# Designing a minibinder against a TrkA family potassium uptake protein

Target, a TrkA family potassium uptake protein from Floccifex (possibly a single domain of it): MKSVLVVGIGRFGRHCARELMSLGHEVMAVDINEKNIDSIANDVSSAQIGDATDPLYMESLGISDFDMCVICIGDNFQASLEATSLCKELGCPFVVARAARDIHRKFLLKMGADQVVYPERQMAIWTATTYSSDHVFDYIQLDMDHAIYEVDIPLPWQNKTILDINVRKKHNVNILGLKIDGKLMLSITPDTVLKKGMTMLILGTKKDIQKCLKY

Starting binder, 72 residues: DYRERIAARFLAIAEEIAKDLDPDELEDLGDFVRDVFADYGGGEEFEEAFASFEAYVDRRLRDDDDDDDDDD

Computed backbone of the complex, before any changes:
Amino acid sequence: MKSVLVVGIGRFGRHCARELMSLGHEVMAVDINEKNIDSIANDVSSAQIGDATDPLYMESLGISDFDMCVICIGDNFQASLEATSLCKELGCPFVVARAARDIHRKFLLKMGADQVVYPERQMAIWTATTYSSDHVFDYIQLDMDHAIYEVDIPLPWQNKTILDINVRKKHNVNILGLKIDGKLMLSITPDTVLKKGMTMLILGTKKDIQKCLKY
Amino acid sequence: DYRERIAARFLAIAEEIAKDLDPDELEDLGDFVRDVFADYGGGEEFEEAFASFEAYVDRRLRDDDDDDDDDD
Repeated sequence: MKSVLVVGIGRFGRHCARELMSLGHEVMAVDINEKNIDSIANDVSSAQIGDATDPLYMESLGISDFDMCVICIGDNFQASLEATSLCKELGCPFVVARAARDIHRKFLLKMGADQVVYPERQMAIWTATTYSSDHVFDYIQLDMDHAIYEVDIPLPWQNKTILDINVRKKHNVNILGLKIDGKLMLSITPDTVLKKGMTMLILGTKKDIQKCLKY
Repeated sequence: DYRERIAARFLAIAEEIAKDLDPDELEDLGDFVRDVFADYGGGEEFEEAFASFEAYVDRRLRDDDDDDDDDD
């Protein structure tokens, strides 16, 4: 359980605050707009109307007492940068900021954000990766080189066991689980047979996974 | 006071970033700086630094776009 400040209760901030509450955290929501605060007041631990660019206001919140601040201001770049800098200067140990442009992300990092999220770019990559392929059903990037893909069972692998295919050595990927009739099965063994109609969660590099999908 | 400090820090960061940018990225930076600080009343020193930064960006973009450049 963490104590989290969420600044900016637009669409992204509202979803973020609600999810943080669902995970069992204590959440304070701050937005300058009364209607935004009214919309979330019953969903968070505390909600306040306030100006996150005002140093006196932010000091009054006890910023150093929060474990994390999430700056979700999207449409006012000056306010975004000021709130990010204030949270860091006032002693928040971990500041996450939302970017709306590539250059905005660069400034947020230099102003003190410990992490920056850029939802439009991240979701655009996900959309293109997932839906431009007949074989890909889902995609999660883990680091610069590695991802988890949900993919069809390649034709050469159908009706064979994981052991017979020798997936790890021959294809340099790991099968983490199978999805059958929409239900995820994580209890797989080398003797598990891969069949048409299943999808599998595989971990590997994009290059190695794409090689498995050429059939 | 705080706004003056953050505005100065912002422009210093903009100048640092600008040195390594290509023309498309430099144009994005120029637009972003204008969007953030178009009506910012940060005092004479800030306004001079802001104008100098904009002039630098404009010069860089004009030089890179010049078809009559003597590089042949």

Nothing was measured at the bench: every structure and every outcome described here came from computer prediction.

## The site

The target offered a mostly helical surface, with hydrophobic side chains such as F77, L81, F107 and M111 bordered by charged ones. Helix 1 of the starting binder ran from target P55 and L86, past the acidic E82 and E89, to F107 and K110. Helix 2 covered target F77, Q78, R101, I103 and H104.

Each candidate was built on, and compared with, the best design so far, called the template.

## The tip of helix 1 and the outlying positions

The predicted binding call for Y2F was a gain. Near the start of helix 1, the tyrosine had rested against target P55 and L86 and hydrogen-bonded to the backbone of E82 and L86. Phenylalanine gave up those bonds, kept the packing and added contact with E82. Burying a hydroxyl means stripping away its water, so a plain ring may have suited this largely nonpolar patch better. Y2F entered the template.

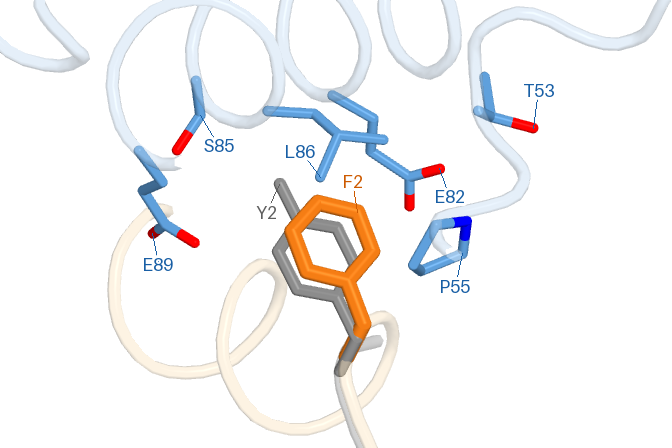
Y2F beside target P55, E82 and L86, with the old side chain in gray, the new one in orange and target residues in blue. Only one of the repeated predictions is pictured each time, with dashes for its possible hydrogen bonds; the discussion ignores those that don't recur across predictions.

With D28E, modelled binding came out stronger than for the template. At this helix 2 position, both acids only grazed target R101, while binder V36 lost its contact with Q78. Glutamate generally favors helices more than aspartate does, which may have helped, but the contacts did not explain the gain. D28E was carried forward alongside Y2F.

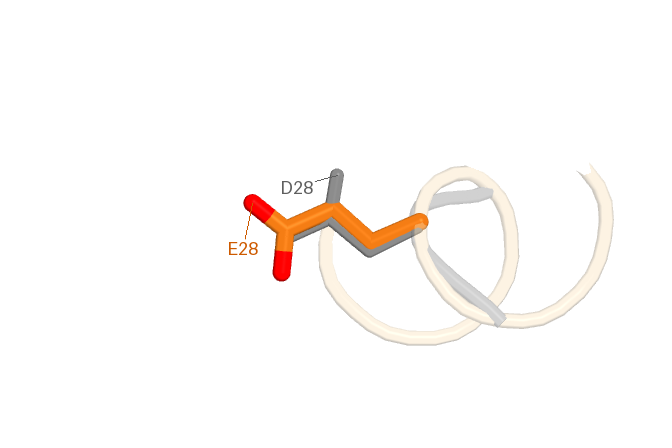
D28E, with no target residue near enough to be drawn.

E47H was predicted to disfavor complex formation. Neither residue made lasting contact with the target from this helix 3 position. Binder R3 and V36 even gained contacts, so the interface offered no clear reason for the loss. The template kept E47.

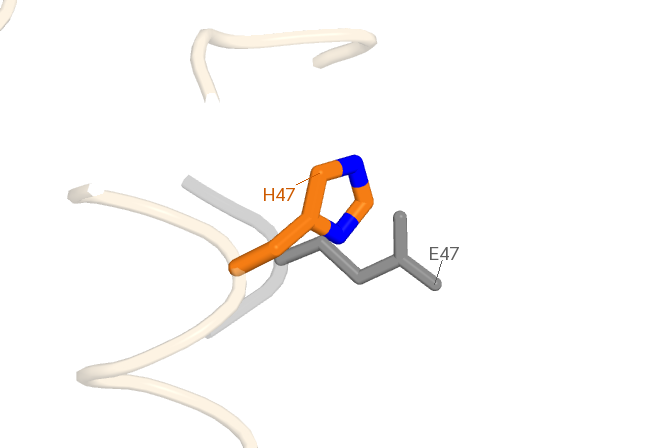
E47H, with no target residue close enough to appear.

## Binder R9 and the aromatic contacts

In the R9Y variant, the modelled interaction with the target was greatly weakened. In the template, this helix 1 arginine lay against target M111 and hydrogen-bonded to the backbone of K110. Tyrosine did both too, but removed a positive charge near target E89, an R9 partner in the starting design. That charge, or arginine's flexibility, may have mattered more than the shared contacts. On helix 2, binder D35 and D39 also lost contacts with target F77 and N76. R9Y was discarded.

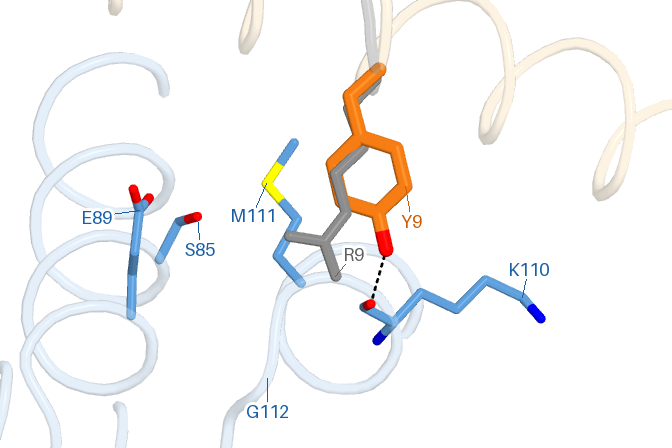
R9Y near target S85, E89, K110 and M111.

The combination of F2A, A14K, F32Y and D39E amounted to a large downgrade in predicted binding. In the template, F2 contacted target P55, E82 and L86, A14 touched F107, F32 sat among F77, R101, I103, H104 and F107, and D39 bonded to the backbone of F77 and Q78. The candidate had no reliable placement on the target, so its new contacts could not be read. It was rejected, and on its own could not show which mutation was responsible.

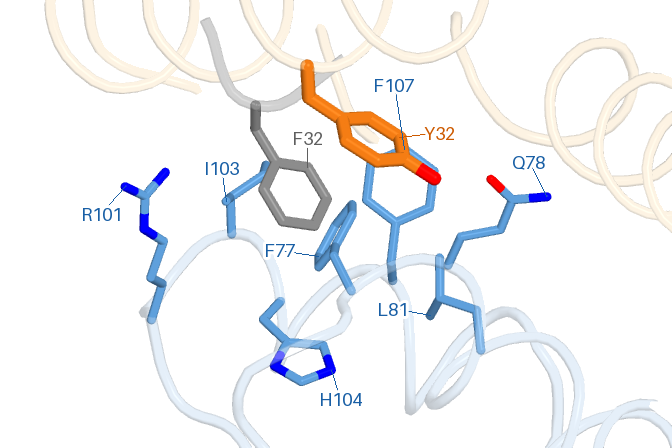
F32Y, one of this candidate's mutations, among target F77, L81, R101, I103, H104 and F107.

F2R was predicted to be strongly affinity-reducing. Arginine still touched target P55 but lost the ring's packing on E82 and L86. It formed a salt bridge with E89, while binder R5 lost its own bridge to that residue. The new charge pair apparently could not make up for the missing ring, and F2 stayed.

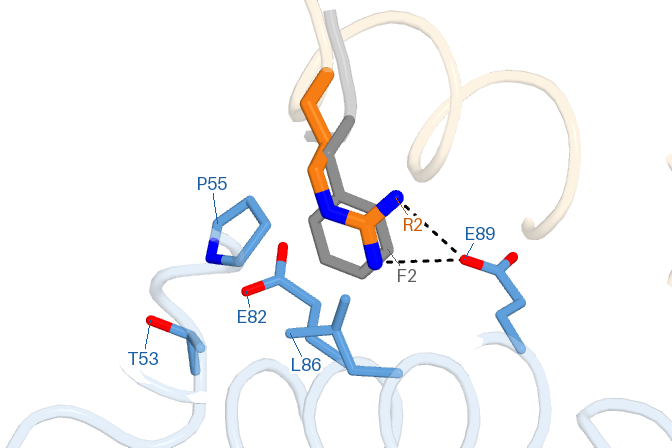
F2R near target P55, E82, L86 and E89.

For R9N, the computed binding call was a loss. The short asparagine made no bond to the target K110 backbone and only brushed M111, which binder F10 also stopped touching. Asparagine probably lacked both the reach and the charge of arginine, although it cost less than tyrosine had. The template was unchanged.

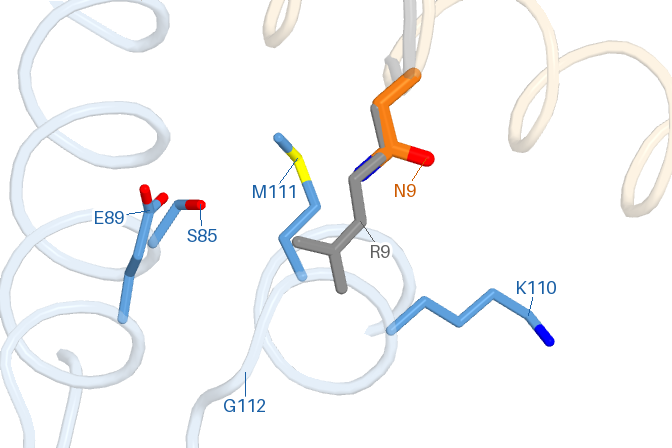
R9N beside target E89, K110 and M111.

With R5K, R9W, F10L and Y40S together, predicted binding came out far weaker than for the template. These mutations replaced the R5 salt bridge partner of target E89, the R9 side chain at K110 and M111, the F10 ring against L81, F107 and M111, and the Y40 ring that touched Q78 and hydrogen-bonded to E82. No dependable bound arrangement emerged. The set was dropped without revealing what each mutation had cost.

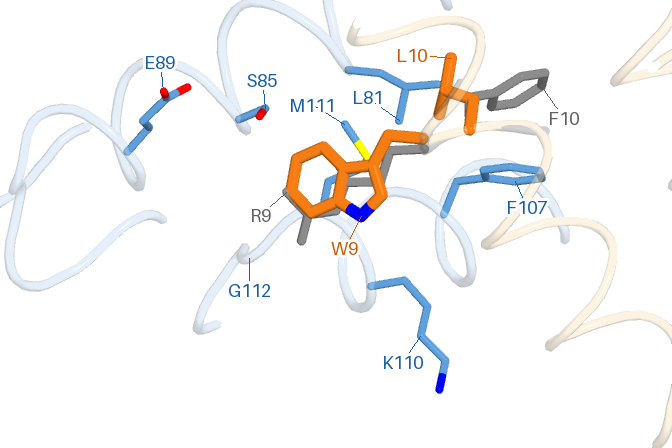
R9W and F10L facing target L81, E89, F107, K110 and M111.

F32Y alone was expected to strongly disfavor complex formation. From helix 2, phenylalanine had touched target F77, R101, I103, H104 and F107. Tyrosine lost R101 and H104, and the salt bridge to R101 passed from binder D35 to E28. This snug, largely hydrophobic pocket probably had little room for a hydroxyl, so F32 was retained. The mutation could have accounted for much of the loss in the earlier combination that contained it.

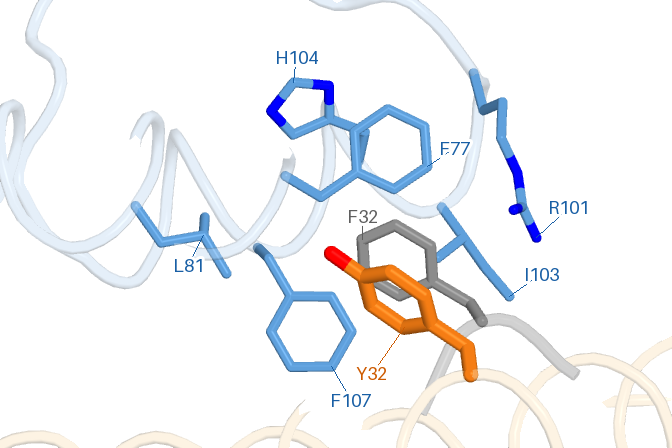
F32Y surrounded by target F77, L81, R101, I103, H104 and F107.

## Helix 1 along target E82, E89 and M111

In the R5Y variant, the computed interaction was much weakened. The helix 1 arginine had formed a salt bridge with target E89, whereas tyrosine packed against that residue and hydrogen-bonded to it. Binder R9 picked up a bridge to E89, and F2 lost contact with E82. A neutral hydrogen bond seemed a poor substitute for a charge pair here, and the mutation was not kept.

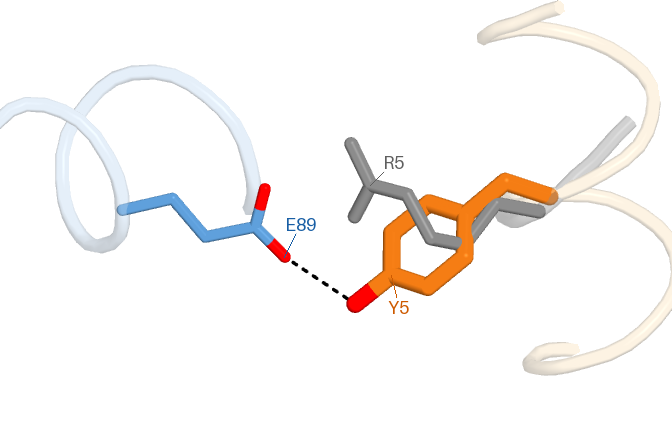
R5Y next to target E89.

F2A on its own was a large downgrade to predicted binding. Alanine reached only target P55, losing E82 and L86, and binder I6 gained contact with L86 without rescuing the candidate. Together with the tyrosine and arginine results, this suggested that position 2 needed a broad, nonpolar ring. F2 remained in the template.

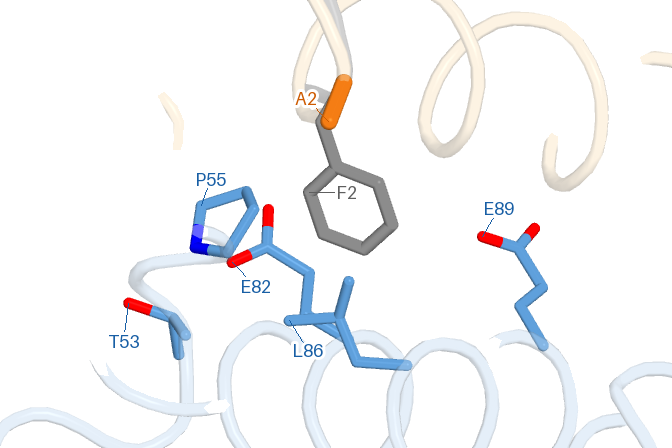
F2A near target P55, E82 and L86.

By prediction, R9W alone was sharply affinity-reducing, and it was set aside. Tryptophan kept the packing on target M111 but lost the bond to the K110 backbone, and binder F10 lost M111. All three single replacements of R9 had removed its charge, and the two aromatic ones fared worst. A reasonable inference was that the site favored a long, flexible cation and tolerated rigid bulk particularly poorly.

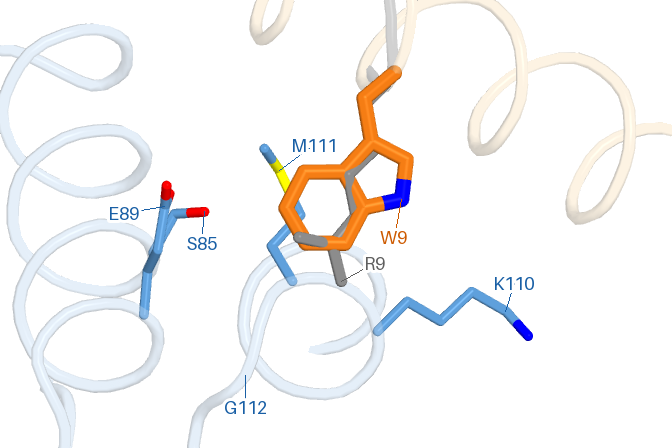
R9W beside target E89, K110 and M111.

The modelled binding call for I6L was a loss. On helix 1, isoleucine had touched target E82, and leucine touched both E82 and M111. Meanwhile, binder D35 and D39 lost contacts with target F77 and N76. Similar helix 2 losses recurred with many unrelated mutations, so they gave no specific explanation. An added local contact had not made a better design, and I6 stayed.

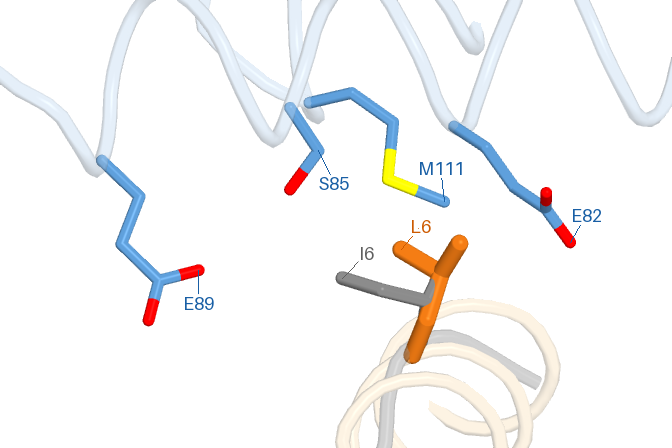
I6L near target E82, S85 and M111.

With R5S, expected binding fell far below that of the template. Serine made no persistent target contact, so the position 5 salt bridge with E89 disappeared. As with R5Y, binder R9 bridged to E89 instead without making good the loss. Both results pointed to a need for a long, positively charged side chain here, and R5 was kept.

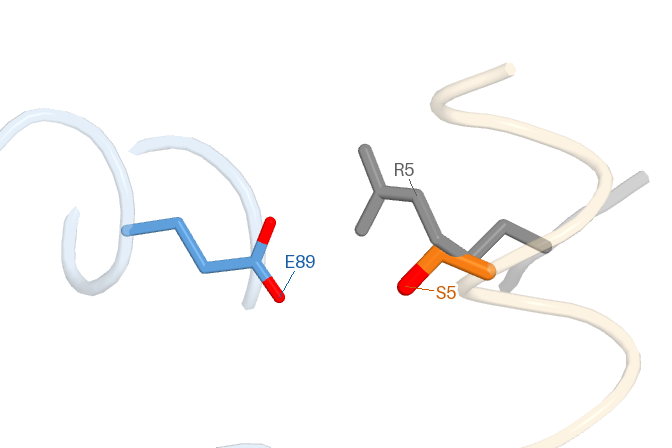
R5S opposite target E89.

## Around target F107 and the D75 to Q78 stretch

A14G, I17L, D39Q and Y40L together were predicted to favor complex formation. On helix 1, G14 only skimmed target F107, where alanine had packed. L17 kept isoleucine's contact with F107 but traded K110 for K106.

On helix 2, Q39 preserved aspartate's hydrogen bonds to the backbone of target F77 and Q78, added one to the backbone of D75, and lay against N76 and F77. Its longer, neutral amide can both donate and accept hydrogen bonds, which may have suited this stretch of backbone. L40 retained tyrosine's contact with Q78 but lost the bond to E82, and binder F32 gained contact with L81. All four mutations entered the template, though none could be credited individually.

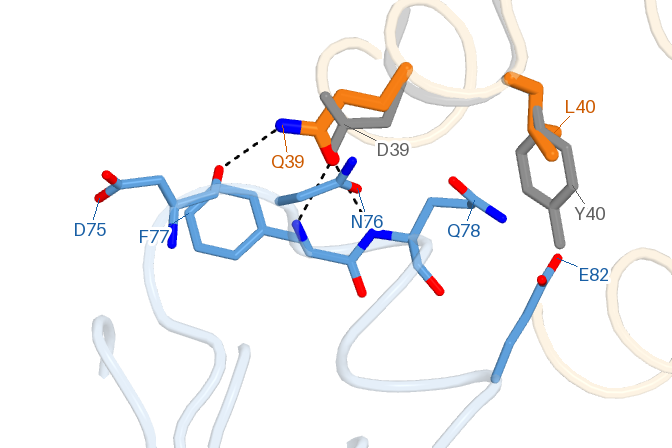
D39Q and Y40L beside target D75, N76, F77, Q78 and E82.

## What this target wants from a binder

The best design overall carried Y2F, A14G, I17L, D28E, D39Q and Y40L. Its interface was modelled with confidence, and its predicted binding was far better than that of the starting design.

Final binder: DFRERIAARFLAIGEELAKDLDPDELEELGDFVRDVFAQLGGGEEFEEAFASFEAYVDRRLRDDDDDDDDDD

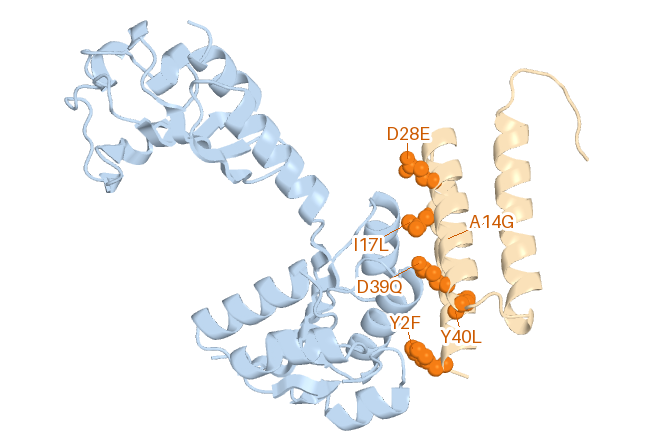
The final complex, with the target in pale blue, the binder in pale orange and side chains that differ from the start as orange spheres.

The predictions favored phenylalanine at two binder positions: 2, against target P55, E82 and L86, and 32, in the pocket lined by F77, I103, H104 and F107. They also favored arginine at 5 and 9, both of which paired with target E89 in the final model, where R9 also reached S85, K110 and M111.

Binder F10, I13, L17 and L29 supplied hydrophobic cover for target F107, while R3 and D35 paired with target E82 and R101. None of these was tested alone. The models also preferred glutamate to aspartate at 28, and supported Q39 along the target backbone and L40 against Q78 only as part of a group.

The predictions argued against a small or charged residue at position 2, a hydroxyl on the ring at 32, and neutral replacements for R5 or R9, especially aromatic ones at 9. I6L and E47H were also disfavored, even though both candidates gained some contacts.